# Minibinder design against a Clostridioides difficile phosphoesterase

The target was a DHH family phosphoesterase from Clostridioides difficile.

Target sequence: WEVQSKVSSIVLTQDMMNRNNISFNDVDGITTYTRDIKGIEVGILFKEKKQNEIKVSFRSKNYVDVSEIAKLFGGGGHVRAAGCTIRDSIDNAKKMVLEAVLKSI

Starting binder: MSKEEKINGFGLAAIVVLMLGQTDEYEEAKKTGDPEKIKKFVKRIMEENKDKMKKDKIANFFYEEAKRELQ

Here is the predicted structure of the unmutated complex.
Amino acid sequence: WEVQSKVSSIVLTQDMMNRNNISFNDVDGITTYTRDIKGIEVGILFKEKKQNEIKVSFRSKNYVDVSEIAKLFGGGGHVRAAGCTIRDSIDNAKKMVLEAVLKSI
Amino acid sequence: MSKEEKINGFGLAAIVVLMLGQTDEYEEAKKTGDPEKIKKFVKRIMEENKDKMKKDKIANFFYEEAKRELQ
């Protein structure tokens, strides 16, 4: 859980999903939980589809247009719900995405 | 522990708290600004609801992963 005032994020690795017998698609709905924490404007889910392929989901609550953030990484969506795919390590994807989100708050 | 090393644990713990409907008490714990008090609160809530969470595959997933990160 990343706590920089209004941003929350969760990382789900292949190892986490495999050891719990959870498929990649079983957890698509959890991104709203990251946003629904009190005081959070942007919730982010990072899912590792495979090594160096990270699916990122964004949800915003009140004022951030997450589709514009997703476009920076070749993705898109709606103003409150967007996504992208980043072909990099989980650590680098987190770094790049969190930097971009924090600039939008 | 670095900020990056704590991200997954607290995110999963927060999801568990939301799934268990304990948001008001969690917000009070967060006001302390004390990570150890927050961990103690989350561990208590998880133990009190362990059997409920283990009955659902997705709830159990978050329970087990939050438990690993809070150790």

Every structure and outcome here was predicted by computer, not measured in a laboratory.

## Round 1

Judged against the starting binder, tryptophan in place of Ile15 and Lys30, methionine in place of Leu18 and asparagine in place of Phe61 conferred diminished predicted binding. No reliable pose emerged. The binder's Phe61 had covered a largely hydrophobic target patch (Leu12, Met16, Met17, Asn20, Ile22 and Val27), which small, polar asparagine would probably fill poorly. The binder's Ile15 and Leu18 had both rested on target Tyr33, so their replacement may also have mattered.

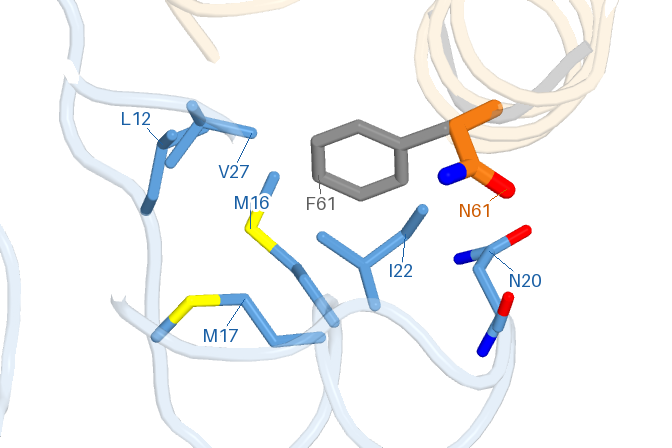
Asparagine (orange) in place of Phe61 (gray), overlaid on the earlier pose, near target residues (blue) including Leu12, Met16 and Val27. Each close-up shows one of several predicted models, with close polar atoms joined by dashes; the discussion ignores those that don't recur across predictions.

## Round 2

With alanine in place of Asn8, glutamine in place of Gly9 and glycine in place of Ala13, binding was expected to be stronger. Binder residues 8 and 9 had only grazed target Trp1. In the shifted pose, Ala8 formed a backbone hydrogen bond with target Val7, and the binder's Phe10 reached target Ser8 and Ile37. Neither Gln9 nor Gly13 made lasting contact, so repositioning may explain the gain. This variant became the template.

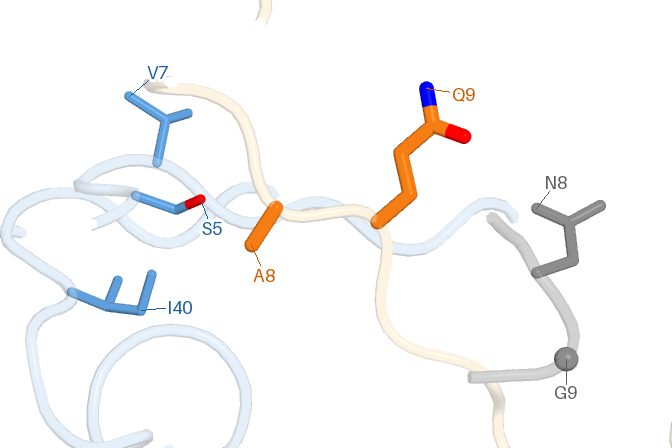
Alanine in place of Asn8 and glutamine in place of Gly9, with the old binder overlaid on the new pose, near target Ser5, Val7 and Ile40.

## Round 3

Glutamate in place of Ile7 and Leu12, valine in place of Phe61 and aspartate in place of Glu65 were predicted to weaken binding greatly. The binder could not be placed reliably. Its Glu65 had lain against target Met16, formed a salt bridge with Arg19 and hydrogen-bonded to Asn20. Aspartate keeps the charge but may fall short of those partners, while valine offers much less surface than phenylalanine. The new glutamates also put charges on hydrophobic positions.

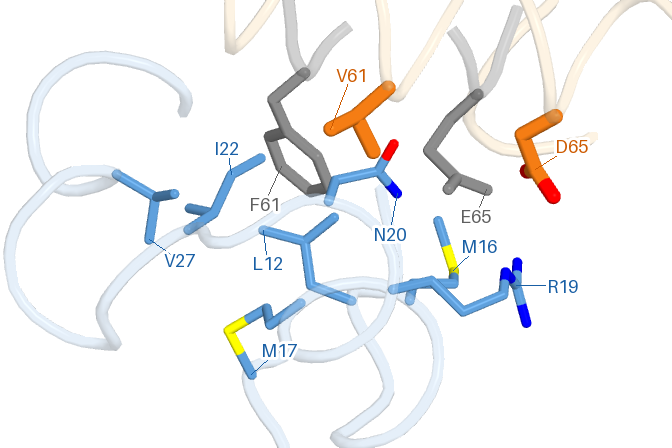
Valine in place of Phe61 and aspartate in place of Glu65, near target Leu12, Met16, Arg19 and Asn20.

## Round 4

With isoleucine in place of Ala14, serine in place of Thr32, glutamate in place of Lys40 and asparagine in place of Glu64, the modelled hold on the target was stronger. Only Asn64 engaged the target, turning a glancing contact with Asn20 into a hydrogen bond, as paired amides readily can. The pose also moved: the binder's Met1, Lys6 and Gln9 met target Val11, Met16 and Ile10 respectively, while its Phe10 left Ser8 and Ile37. No substitution could be credited alone, and all entered the template.

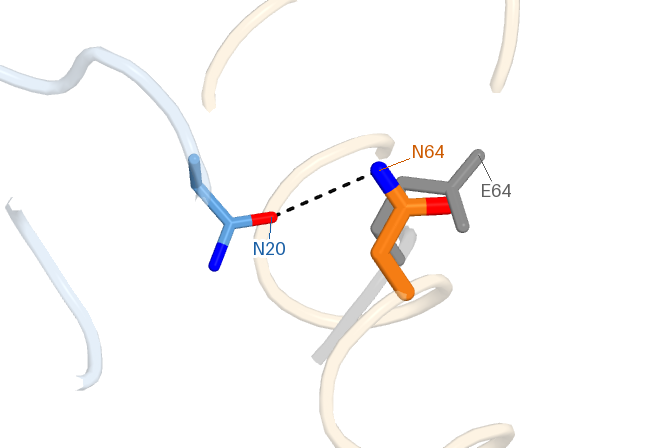
Asparagine in place of Glu64, beside target Asn20.

## Round 5

For glycine in place of Thr23 and lysine in place of Glu65, the calculation gave much weaker binding. No dependable pose remained. Lysine would bring a positive charge toward target Arg19, plausibly turning attraction into repulsion. Glycine also removed the binder side chain that had leaned on target Ile37.

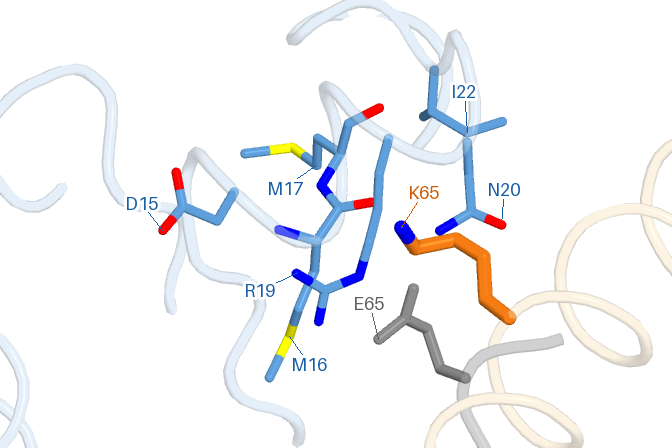
Lysine in place of Glu65, overlaid on the earlier pose, near target Met16, Arg19 and Asn20.

## Round 6

With methionine in place of Thr23 and isoleucine in place of Phe62, predicted binding stayed about level. The binder's Met23 only brushed target Ile37, and its smaller Ile62 kept target Ile30 but lost Ile10. As the pose shifted, binder Ile7, Leu12 and Ile14 gained hydrophobic contacts, perhaps offsetting those lost by Met1, Lys6 and Gln9. The template was unchanged.

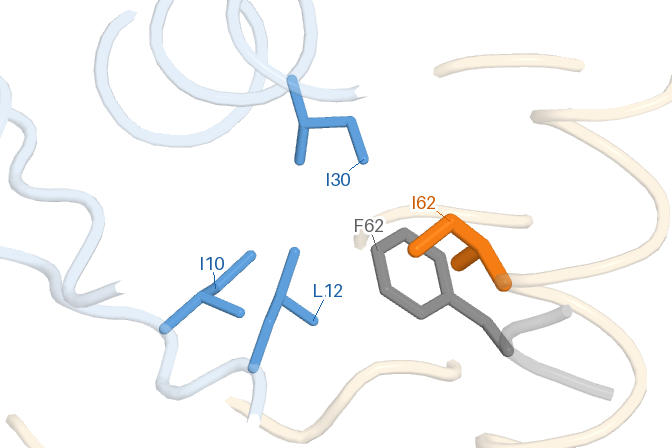
Isoleucine in place of Phe62, near target Ile10, Leu12 and Ile30.

## Round 7

Against the template, tryptophan in place of Phe10, alanine in place of Gly13 and isoleucine in place of Glu65 conferred greatly diminished predicted binding. The pose became uncertain. Isoleucine cannot reproduce the binder's salt bridge to target Arg19 or hydrogen bond to Asn20. Added bulk may also have interfered where binder Phe10 had met target Met16 and Gly13 had skimmed Ile10.

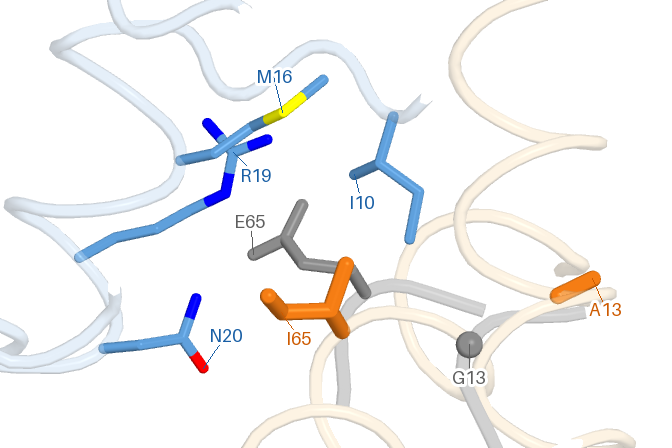
Isoleucine in place of Glu65 and alanine in place of Gly13, overlaid on the earlier pose, near target Ile10, Met16, Arg19 and Asn20.

## Round 8

For asparagine in place of Met19 and leucine in place of Phe41, expected binding was stronger than the template's. Neither binder position, one in a loop and one in the third helix, engaged the target consistently before or after, so contacts did not explain the gain. Both substitutions were carried forward.

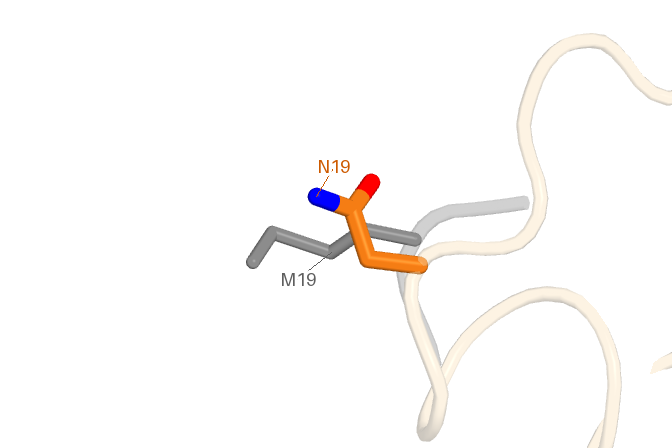
Asparagine in place of Met19, with no target residue close enough to draw.

## Round 9

Tryptophan in place of Gly13 and histidine in place of Asn64 were predicted to weaken binding sharply. Where glycine had made no lasting contact, the binder's Trp13 pressed against target Trp1, Ile10, Tyr33, Thr34 and Ile37. However, binder Met1 and Lys6 lost their contacts, and Gln9 lost its hydrogen bond to the backbone of target Val11, suggesting that the large ring disturbed the first helix's fit. His64 also gave up the hydrogen bond to target Asn20.

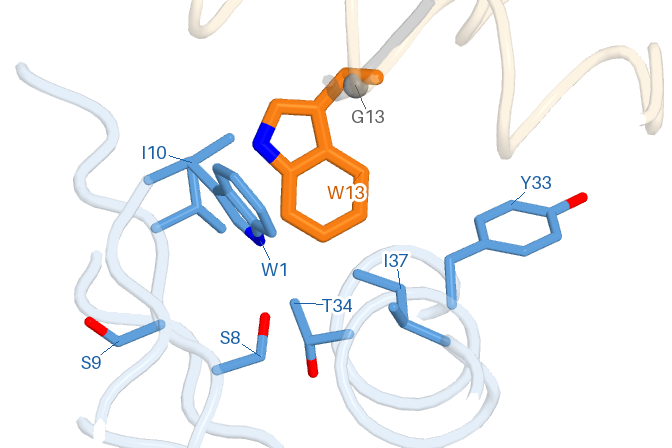
Tryptophan in place of Gly13, near target Trp1, Ile10, Tyr33, Thr34 and Ile37.

## Round 10

With tryptophan in place of both Gln9 and Glu65, the modelled hold was far weaker. No convincing pose was found. The binder's Gln9 had by then settled against target Trp1, Ile10 and Val11, hydrogen-bonding to the backbone of Trp1 and Val11. A rigid indole probably could not mimic that slender amide, nor could it supply a negative charge for target Arg19.

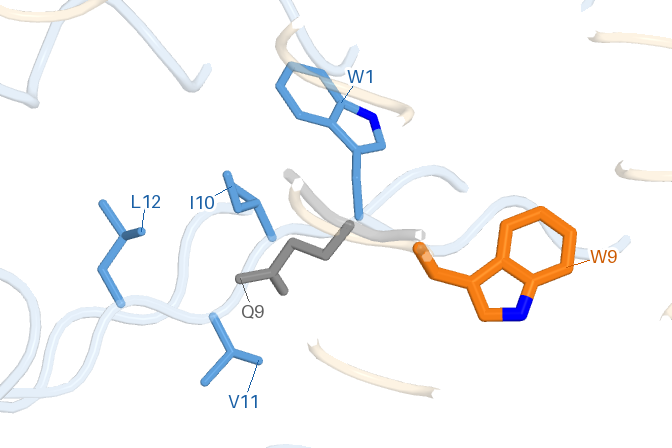
Tryptophan in place of Gln9, overlaid on the earlier pose, near target Trp1, Ile10, Val11 and Leu12.

## Round 11

Valine in place of Ile7, leucine in place of Gln9 and lysine in place of Phe61 gave much weaker computed binding. The binder had no reliable placement. Its Ile7 had lacked lasting contact, making the other substitutions likelier causes: leucine's side chain cannot hydrogen-bond to the target's backbone, and lysine would put a charge on the hydrophobic patch.

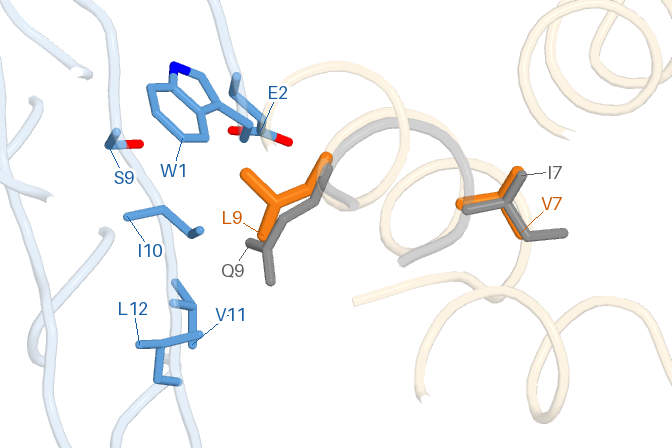
Leucine in place of Gln9 and valine in place of Ile7, overlaid on the earlier pose, near target Trp1, Ile10 and Val11.

## Round 12

With valine in place of Ala8, arginine in place of Gln9 and methionine in place of Phe61, predicted binding fell steeply. The binder's Arg9 traded the backbone hydrogen bonds for a salt bridge with target Glu2, but sat near the like-charged Lys94. Its Met61 kept part of the patch while losing target Met17 and Val27, suggesting that hydrophobicity without the ring's breadth was insufficient. Val8 lost alanine's faint contact with target Trp1.

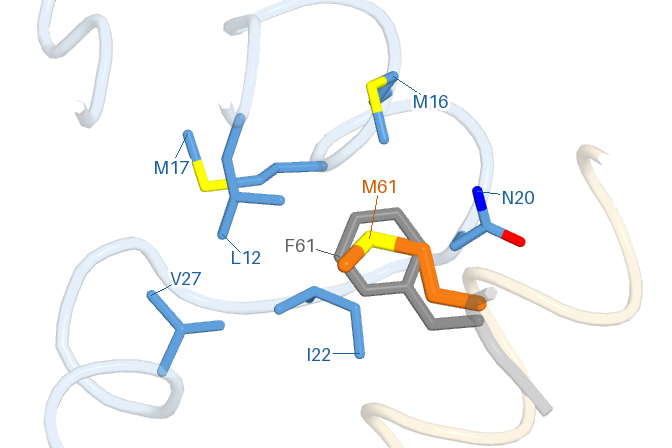
Methionine in place of Phe61, near target Leu12, Met16, Met17, Asn20, Ile22 and Val27.

## Round 13

Relative to the template, lysine in place of Ala8, methionine in place of Tyr26 and glutamate in place of Ile58 conferred much poorer predicted binding. The binder's Ile58 had nestled against target Val27 and Ile30. Glutamate only skimmed them and lay near the acidic Asp26, probably a poor setting for a negative charge. Binder Lys8 gained contact with target Trp1, while Met26 lost tyrosine's slight touch there.

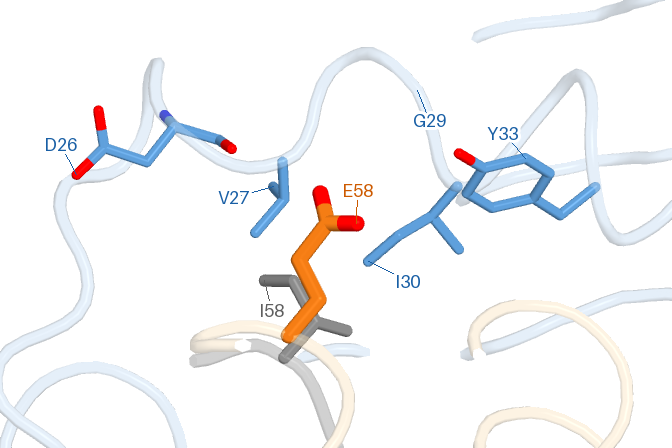
Glutamate in place of Ile58, near target Asp26, Val27, Gly29, Ile30 and Tyr33.

## Round 14

With leucine in place of Gln9, alanine in place of Leu12 and lysine in place of Arg68, binding was expected to be far weaker. No trustworthy pose resulted. Besides removing the glutamine amide, the substitutions shortened the binder's Leu12, which had rested on target Trp1 and Ile37. Lysine preserved the positive charge that binder Arg68 had held near target Arg19, so it probably relieved little repulsion.

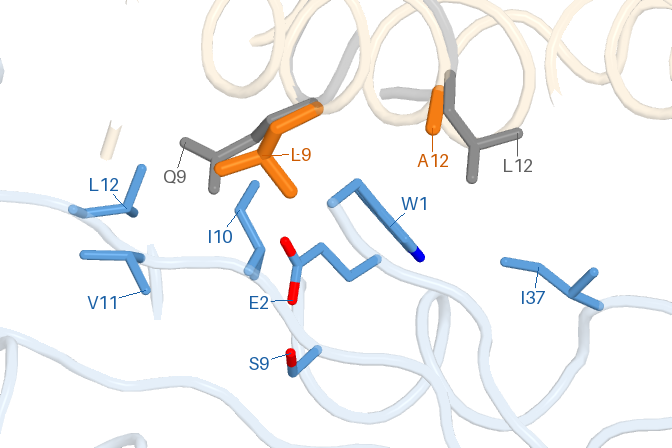
Leucine in place of Gln9 and alanine in place of Leu12, overlaid on the earlier pose, near target Trp1, Val11 and Ile37.

## Round 15

Tyrosine in place of Gln22, glutamate in place of Thr23 and alanine in place of Pro35 were predicted to strengthen binding. The binder's Gln22 and Thr23 had only grazed target Lys38 and Ile37 respectively, and none of the new residues made lasting contact. The interface thus offered no clear explanation. The variant became the template.

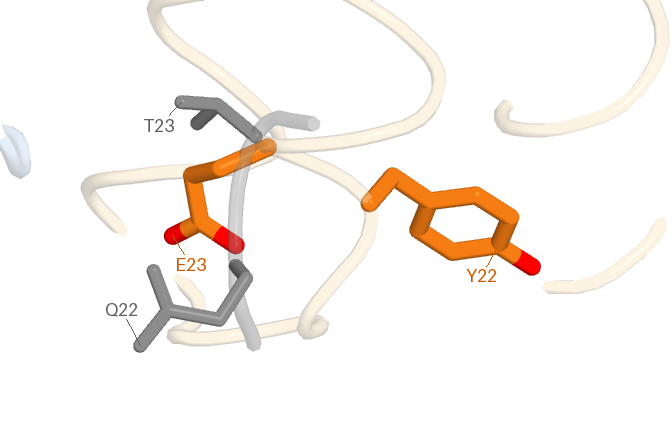
Tyrosine in place of Gln22 and glutamate in place of Thr23, with the old binder overlaid on the new pose and no target residue close enough to draw.

## Round 16

With leucine in place of Gln9, phenylalanine in place of Val16 and lysine in place of Phe61 and Arg68, the modelled hold was far weaker. The pose was again unresolved. The binder lost both the amide facing target Val11 and the ring covering the hydrophobic patch. Phenylalanine may also have crowded target Tyr33 and Ile37, where binder Val16 had fitted.

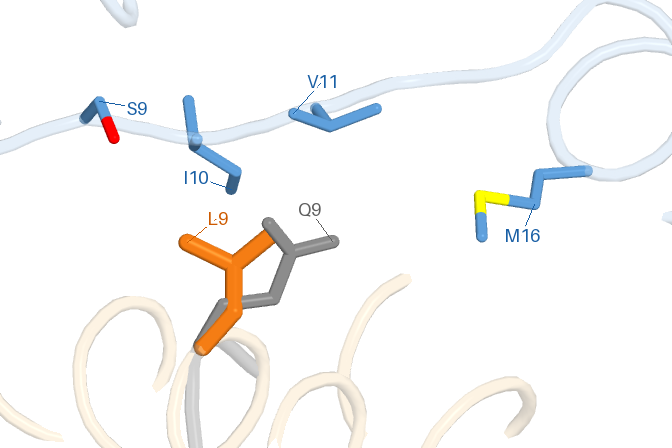
Leucine in place of Gln9, overlaid on the earlier pose, near target Ser9, Ile10, Val11 and Met16.

## The resulting design

The best design combined the substitutions of rounds 2, 4, 8 and 15. It was predicted to bind far better than the starting binder, with a confidently modelled interface.

Final binder: MSKEEKIAQFGLGIIVVLNLGYEDEYEEAKKSGDAEKIKELVKRIMEENKDKMKKDKIANFFYNEAKRELQ

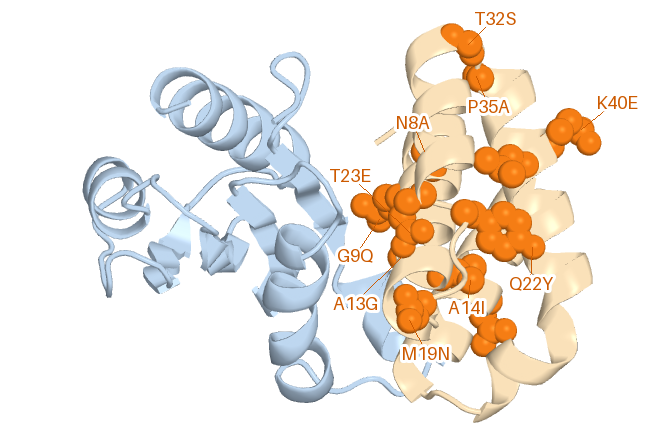
The final complex, with the target in pale blue, the binder in pale orange and side chains that differ from the start as orange spheres.

## What this target wants

Substitutions always came in groups, so preferences at single positions remain inferences. On the binder's fourth helix, the predictions favored phenylalanine at 61 over the target patch around Leu12, Met16 and Val27, and glutamate at 65 for target Arg19 and Asn20. Every variant replacing either fared worse. They also favored asparagine at 64 for target Asn20, and hydrophobic residues at 58 and 62 against target Ile30. The binder's Lys57 paired with target Asp26.

On the first helix, the predictions favored glutamine at 9 to hydrogen-bond with the backbone of target Val11, phenylalanine at 10 against target Leu12 and Met16, and glycine at 13. Aliphatic residues at binder positions 12, 16 and 17 covered target Tyr33 and Ile37.

The predictions argued against charge at binder positions 58 and 61, a shortened, neutral or positive residue at 65, losing the amide at 9, and bulk at 13, even when that bulk added contacts.